# Substitutions in a minibinder against a Myb/SANT-like domain

The target was a Myb/SANT-like domain-containing protein from Triticinae.

Target sequence: MQFKKRWENLKTMYCQWKQLQIDASGLGWNAKLGTIDADTDWWNTHLIKNPEHAKYRNGGPPNLAEMDLMFDDRHVIGAESAIPGEI

Starting binder sequence: SKAKVRRMVSKARAVAQKTANAGSDAISLEIVDIENLFFRSALYLLKEDPGKAAAAFQETLSEIEKKLNDPKSTPEEKAFLEAYKPFLFEMNS

Co-folded model of the target and the binder:
């Protein structure tokens, strides 16, 4: 698998997980599974609109802490200063 | 310090994103594995776990040197690794 494809797949997985955390705001955490603590009714409803989240029902992404460092803009210092058009 | 670690993380992310944007077929998956090891070393430094940080540093450096000495490594792969190596040393200093 090429570097670009692997990098983009990791970023997609991270973004899906972060969106799931936003969508599941107010739910608890299932420490046994390593994912959100949601019942069957919640998942049935949620997966109608978000079928790509099904893979996180029984666990979050592997190496999430490393992915956080890779993709979360809160850890990037000065990255946006290279955007064209800044004064 | 944690600020130095975060600066090196930012530089490493920029190199990885630029490499991905270039879309080169000359970069193998072994580079992704080394990248993961780099970010693991940074993670343990930020969590203030010096034993795991030292182990991750040594493993990351060993894999970088192994890939740099591999005759099958492309110029693009070597450039990536040569960019990452000073980041690794700086954040672990």
């Amino acid at each position: 698998m090429q570097f670009k494809k692997r990098w983009e797949n990791l970023k997609t997985m991270y973004c899906q997980w972060k969106q799931l955390q936003i969508d599941a705001s107010g739910l608890g955490w299932n420490a046994k599974l390593g994912t959100i603590d949601a019942d069957t009714d919640w998942w049935n409803t949620h997966l109608i609109k978000n079928p790509e989240h099904a893979k996180y029902r029984n666990g979050g992404p592997p190496n999430l802490a490393e992915m956080d460092l890779m993709f979360d803009d809160r850890h990037v210092i000065g990255a946006e200063s290279a955007i064209p058009g800044e004064i | 310090s944690k600020a130095k670690v975060r600066r090196m993380v930012s530089k490493a992310r920029a190199v990885a994103q630029k490499t991905a944007n270039a879309g080169s077929d000359a970069i193998s998956l072994e580079i992704v594995d080394i990248e993961n090891l780099f970010f693991r070393s940074a993670l343990y430094l930020l969590k203030e776990d010096p034993g795991k940080a030292a182990a991750a540093f040594q493993e990351t450096l060993s894999e970088i040197e192994k890939k740099l000495n591999d005759p099958k490594s492309t110029p693009e792969e070597k450039a990536f690794l040569e960019a990452y190596k000073p980041f690794l040393f700086e954040m672990n200093s």

All structures and effects on binding were computed predictions rather than measurements.

## 1. R13A+A20F

R13A+A20F was predicted to make the starting binder stick less tightly. In binder helix 1, Arg13 had formed a salt bridge with target Asp73 and hydrogen bonds to the target backbone at Leu69, Met70 and Asp72, while Ala20 lay against target Phe3 and Trp7. The mutant could not be placed reliably, so lost polar bonds and crowding by phenylalanine remained only possible explanations.

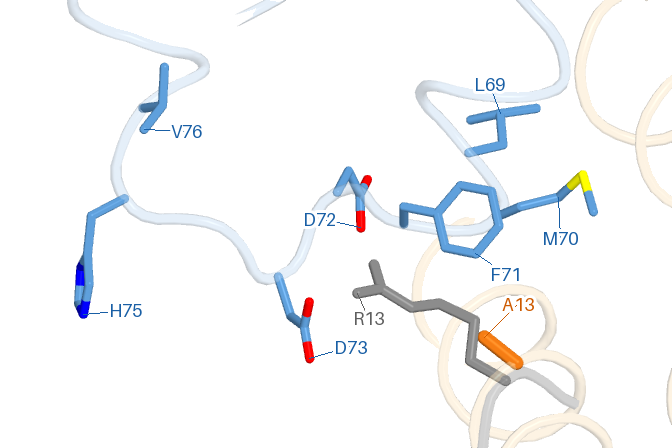
R13A near target Leu69, Met70, Asp72 and Asp73, with the old side chain gray, the new one orange and target residues blue. Each close-up shows one of several predicted models, with close polar atoms joined by dashes; some don't hold up in repeat predictions, and the text doesn't count them.

## 2. A16M+R40E

When the binder carried A16M+R40E, its predicted affinity fell. Binder Ala16 had rested on target Trp7, and Arg40, in helix 2, had bonded to target Asn63 and Glu66. Reversing a charge beside Glu66 could have caused repulsion, although the mutant's binding position was uncertain.

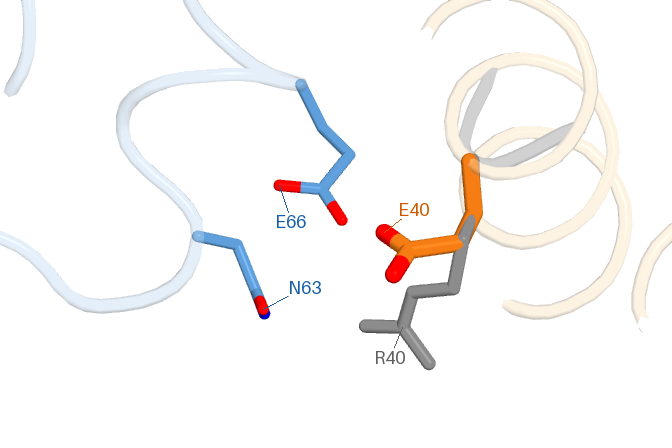
R40E beside target Asn63 and Glu66, with the mutant laid onto the earlier design's pose.

## 3. R13T+A16F

The R13T+A16F mutant lost predicted affinity, leaving the starting design as the current lead. Threonine lacks the reach and charge with which binder Arg13 engaged target Asp73, and phenylalanine needs much more room than Ala16 beside target Trp7. Without a dependable model of the complex, neither explanation could be checked.

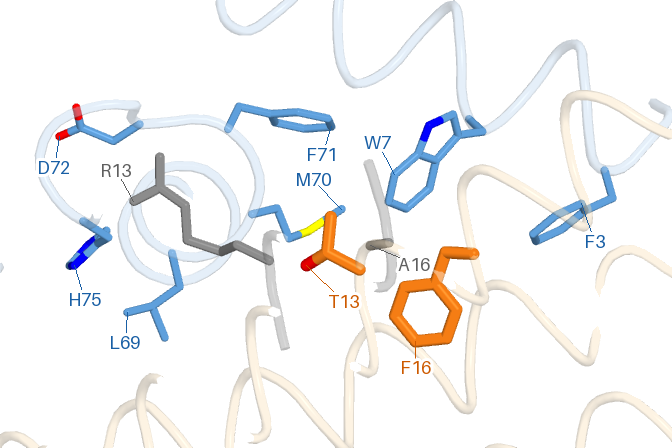
R13T+A16F near target Phe3, Trp7, Met70 and Asp72.

## 4. L43S

Computed affinity following L43S turned out far higher, and this mutant became the current lead. In binder helix 2, Leu43 had pressed against target Ala65 and Glu66, whereas serine only grazed target Ala65 and Leu69. Reduced contact did not itself explain the gain. A small polar residue may have suited the neighborhood of an acidic side chain better than a bulky hydrophobic one.

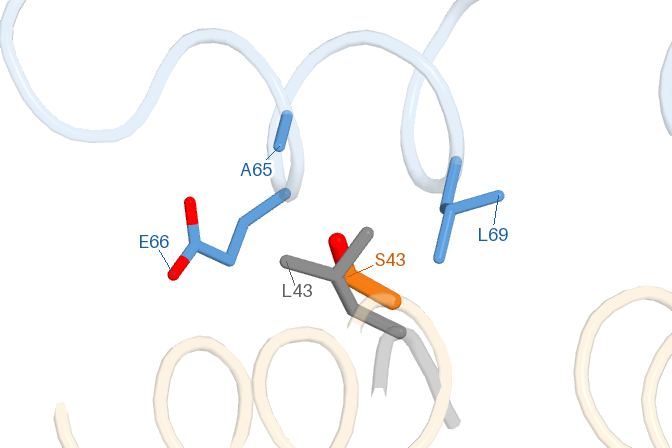
L43S beside target Ala65, Glu66 and Leu69.

## 5. R13K+A16N

With R13K+A16N, the binder was predicted to hold the target far less firmly. Its Lys13 still touched target Met70, but hydrogen-bonded to the backbone of Asp72 instead and lost arginine's contacts with target Phe71 and Asp73. Binder Asn16 met target Phe3 and Trp7, while neighboring Gln17 lost its hydrogen bond to that tryptophan. A polar amide may have fitted poorly against these rings.

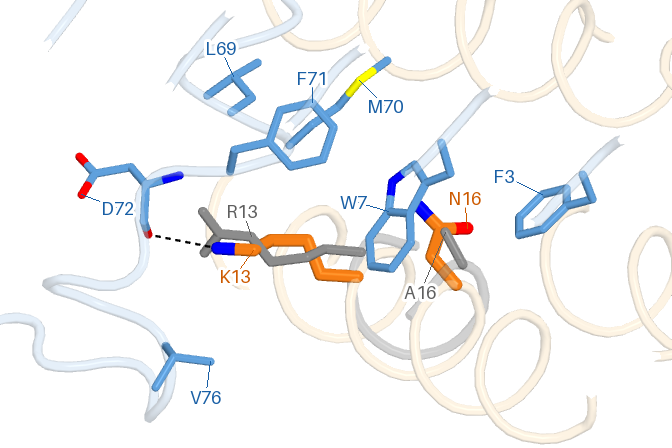
R13K+A16N near target Phe3, Trp7, Met70 and Asp72.

## 6. R13V+S43W

The effect of R13V+S43W was to reduce modelled binding. Binder Val13 retained contact with target Met70 but could not hydrogen-bond to its backbone, and Trp43 returned bulk to the space beside target Ala65. Binder Glu35 gained a salt bridge to target Arg6, while binder Leu29, Arg40 and Leu46 lost packing contacts, suggesting a wider disturbance of the fit.

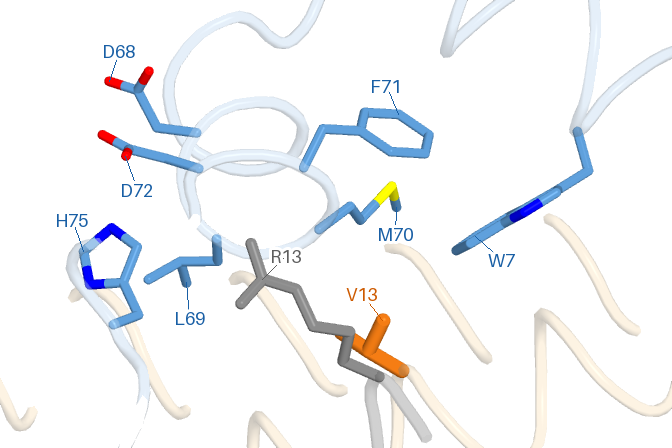
R13V near target Leu69, Met70, Phe71 and Asp72.

## 7. R13K+D25G

R13K+D25G made the binder stick far less tightly in the prediction. Binder Lys13 formed a salt bridge with target Asp73 but lacked arginine's hydrogen bond to the Met70 backbone. In the binder loop after helix 1, Asp25 had made no consistent contact, and glycine merely brushed target Met1. Either the lost bond or a more flexible loop could have contributed.

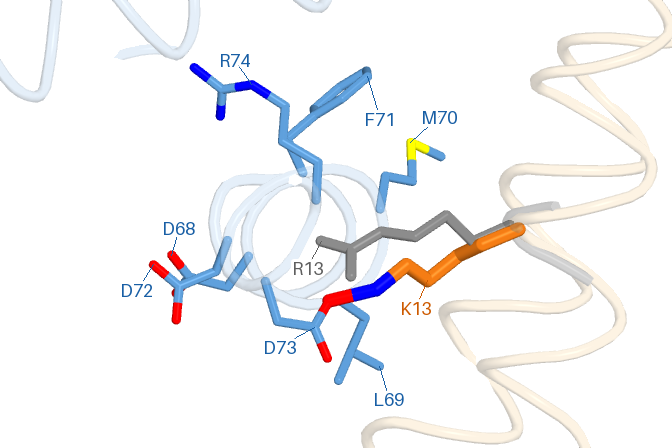
R13K near target Met70, Phe71, Asp72 and Asp73.

## 8. N21D+E35V

When the binder carried N21D+E35V, its predicted affinity rose sharply, and both substitutions joined L43S in the current lead. Binder position 21, in helix 1, remained in marginal contact with target Lys4. In helix 2, Glu35 had lain against target Phe3 and Trp7; valine kept the Trp7 contact, and binder Asn36 gained a hydrogen bond to target Asn63. Removing a charge from an aromatic surface plausibly helped, as could placing aspartate near lysine, but neither change was tested alone.

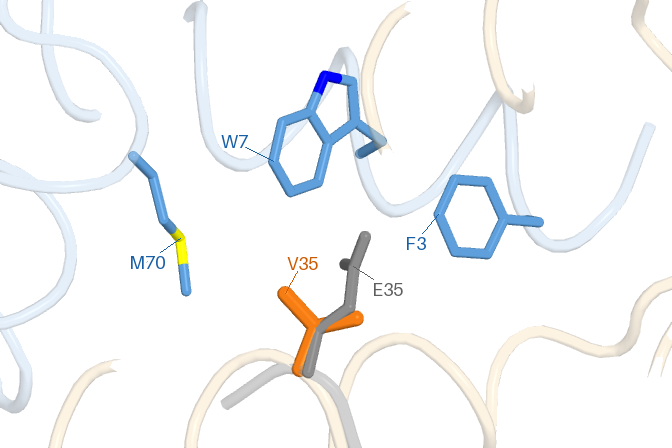
E35V beside target Phe3, Trp7 and Met70.

## 9. F39G

The F39G mutant suffered a large loss of predicted affinity. Phe39, in binder helix 2, had covered target Glu66, Leu69 and Met70, a surface that glycine scarcely reached. Binder Asn36 also lost its hydrogen bond to target Asn63. New contacts from binder Arg13 and Val35 apparently could not replace the ring, and glycine may also have destabilized the helix.

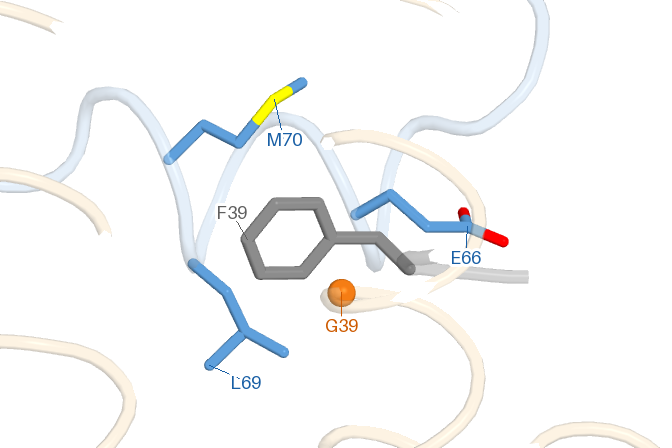
F39G beside target Glu66, Leu69 and Met70.

## 10. R13K+D21R

Computed affinity following R13K+D21R was about unchanged. Binder residue 13 exchanged a hydrogen bond to the target Leu69 backbone for a salt bridge with Asp73, and binder Gln17 lost its bond to target Trp7. Position 21 still only skimmed target Lys4. The earlier losses involving R13K may therefore have depended on its partner substitutions or on the older lead.

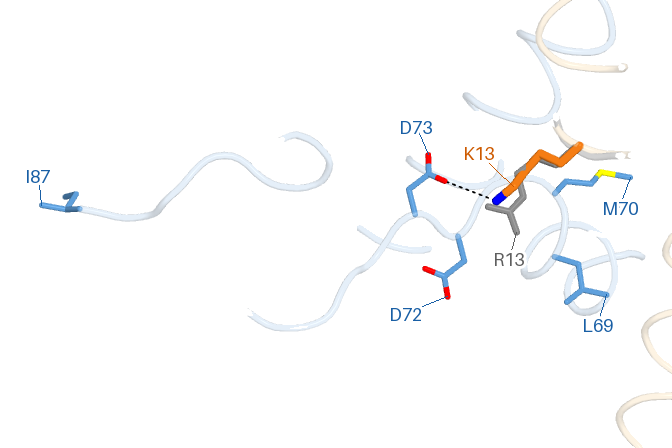
R13K near target Leu69, Met70, Asp72 and Asp73.

## 11. D25H+L29I

With D25H+L29I, the binder was expected to hold the target about as firmly as the current lead. Binder residue 25 shifted its hydrogen bond from target Met1 to Gln2. Residue 29, in helix 2, moved its contact the opposite way, bonding backbone to backbone with Met1 while staying against target Arg6. These exchanges may have balanced, even with a new bond from binder Gln17 to target Lys11.

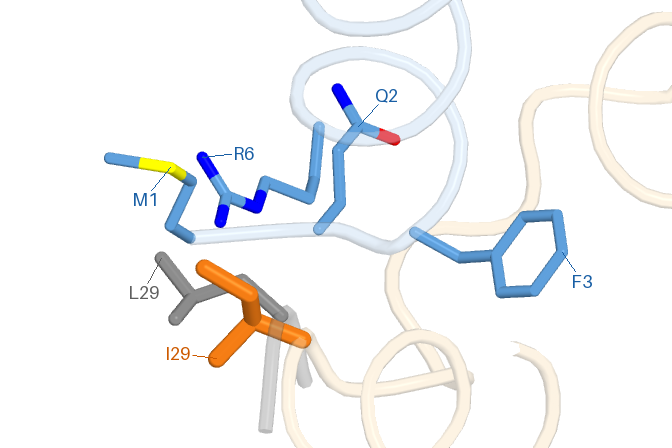
L29I beside target Met1, Gln2, Phe3 and Arg6.

## 12. A16Y+D25A

The effect of A16Y+D25A was a large reduction in modelled binding. Binder Tyr16 contacted target Phe3 and Trp7 and bonded to the Phe3 backbone, but Ala25 let go of target Met1. Binder Ile27, Asp33 and Asn36 also lost polar bonds to target Phe3, Arg6 and Asn63, respectively. The large ring may have made its own contacts at its neighbors' expense, although its effect could not be separated from that of D25A.

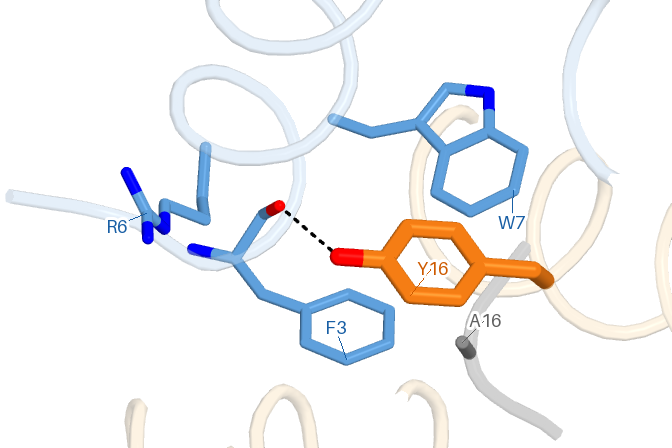
A16Y beside target Phe3, Arg6 and Trp7.

## 13. D21E

D21E was predicted to leave the binder sticking much as before. Glutamate kept the negative charge and the glancing contact with target Lys4, consistent with a tolerant position at the rim. Binder Val9 lost contact with target Leu69 at no evident cost.

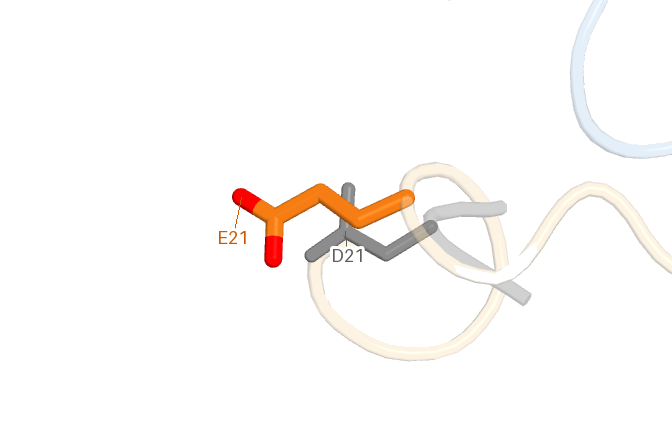
D21E, with no target residue close enough to be drawn.

## 14. G23I

When the binder carried G23I, its predicted affinity held roughly steady. Gly23, in the binder loop, had shared a backbone hydrogen bond with target Met1, which isoleucine only brushed. A bond to a potentially mobile chain end may have been worth little.

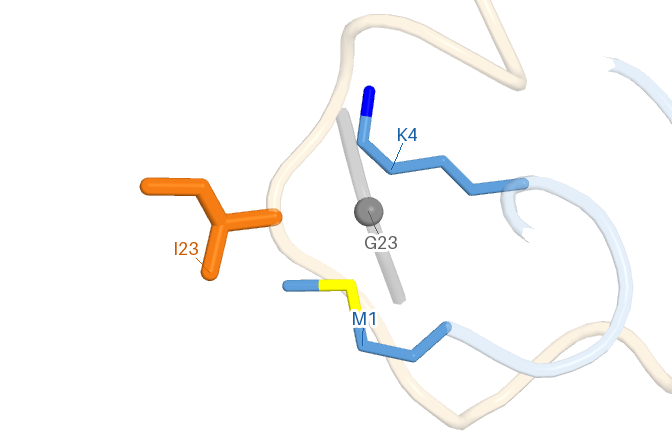
G23I near target Met1 and Lys4.

## 15. D25L+I27F

The D25L+I27F mutant lost predicted affinity. The two binder loop positions still lay against target Met1 and Phe3, respectively, but neither kept its hydrogen bond to the target backbone. Binder Asp33 and Asn36 also lost their bonds to target Arg6 and Asn63. Added hydrophobic bulk apparently did not compensate for these polar interactions.

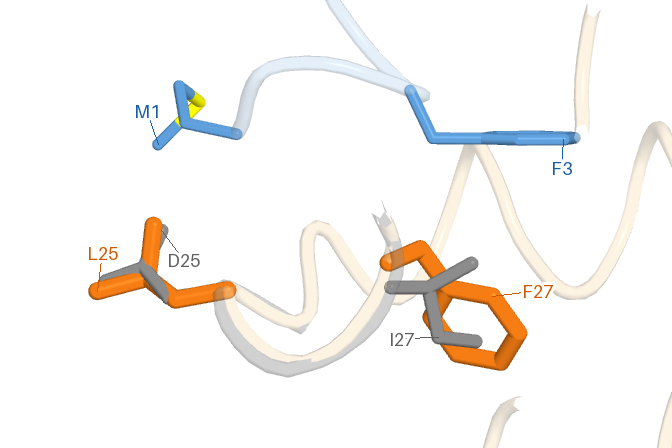
D25L+I27F beside target Met1 and Phe3, with the old binder laid onto the new pose.

## 16. Q17V+N36I

Computed affinity following Q17V+N36I turned out higher, and both substitutions entered the current lead. In binder helix 1, Val17 gave up glutamine's hydrogen bond to target Trp7 and hardly touched the ring. In helix 2, Ile36 kept asparagine's packing against target Asn63, Glu66 and Met70, while binder Arg40 took over hydrogen bonding to Asn63. Isoleucine may have suited the methionine better, but the gain could be assigned only to the pair.

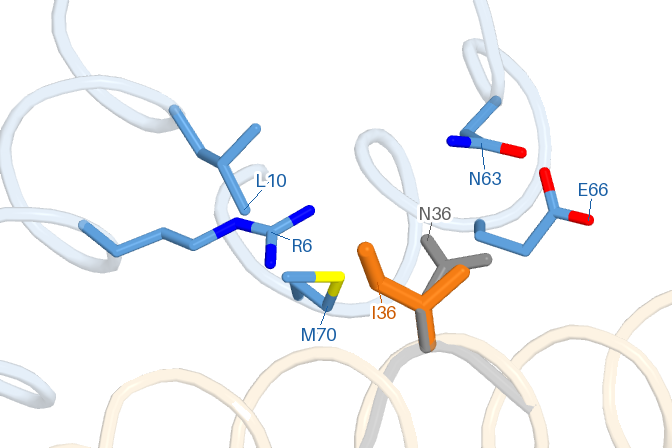
N36I near target Leu10, Asn63, Glu66 and Met70, with the old binder laid onto the new pose.

## 17. R13I+L29M

With R13I+L29M, the binder was predicted to hold the target about as firmly as the current lead. Binder Met29 preserved leucine's contacts with target Gln2 and Arg6. Ile13, however, lost arginine's salt bridge to target Asp73 and its bond to the Met70 backbone. The contacts did not explain this tolerance, which suggested that Arg13 was dispensable in this background.

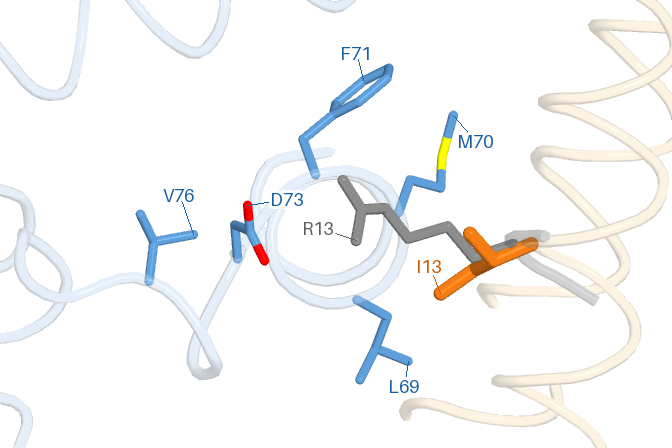
R13I near target Leu69, Met70, Asp73 and Val76.

## 18. V32A+D33Q

V32A+D33Q left modelled binding comparable to that of the current lead. In binder helix 2, Ala32 still reached target Phe3 and Arg6, whereas Gln33 lost aspartate's salt bridge to Arg6. Surface salt bridges compete with water and often contribute little, as may have happened here.

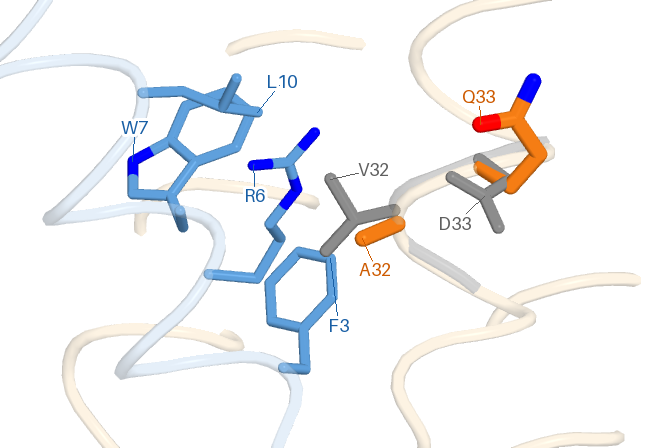
V32A+D33Q near target Phe3, Arg6, Trp7 and Leu10.

## 19. F80M

F80M was predicted to leave the binder sticking about as tightly as before. In binder helix 4, methionine lay against target Phe3 as phenylalanine had, and the backbone of binder Leu29 gained a hydrogen bond to target Arg6. A nonpolar side chain seemed sufficient here without an aromatic ring.

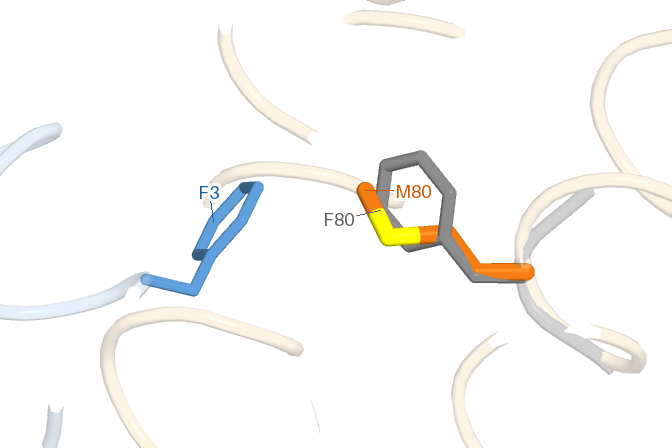
F80M beside target Phe3.

## The best design and what the predictions favored

The best design was mutant 16, which carried Q17V+N21D+E35V+N36I+L43S and was predicted to bind far better than the starting binder.

Final binder sequence: SKAKVRRMVSKARAVAVKTADAGSDAISLEIVDIVILFFRSASYLLKEDPGKAAAAFQETLSEIEKKLNDPKSTPEEKAFLEAYKPFLFEMNS

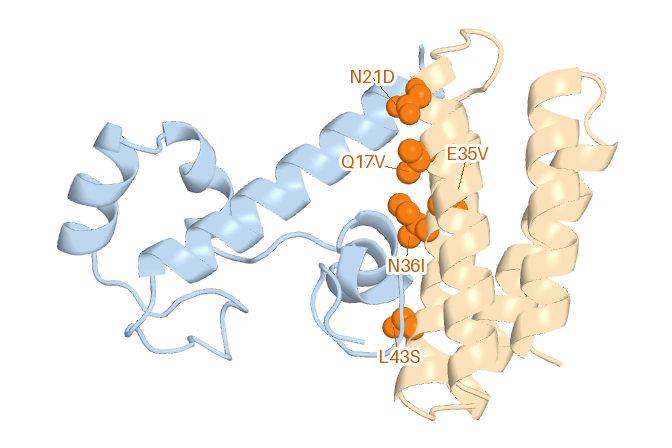
The final complex, with the target pale blue, the binder pale orange and side chains that differ from the start shown as orange spheres.

The predictions favored nonpolar cover over two target surfaces. Target Phe3 and Trp7 were met by binder Ala16, Thr19, Ala20, Ile27, Ile31, Val32 and Phe80. The target stretch from Asn63 to Met70 was met by binder Val9, Ile36, Phe39 and Leu46. The clearest evidence, from single substitutions, favored a large hydrophobic side chain at binder position 39 and a small polar one at 43. Paired substitutions suggested branched nonpolar residues at 35 and 36, and possibly 17.

Around this packing, binder Arg40 supplied a positive charge for target Glu66, and binder Asp25 and the Ile27 backbone hydrogen-bonded to the first residues of the target. Binder Arg13 and Asp33 also formed salt bridges, although both were replaceable in the best design. Binder positions 21, 23, 29, 32 and 80 tolerated changes as well.

The predictions argued against removing the side chain at binder position 39 or restoring bulk at 43. Less certainly, because the substitutions came in pairs, they disfavored enlarging binder Ala16 or Ala20, reversing the charge at 40, and giving up the hydrogen bonds at 25 and 27.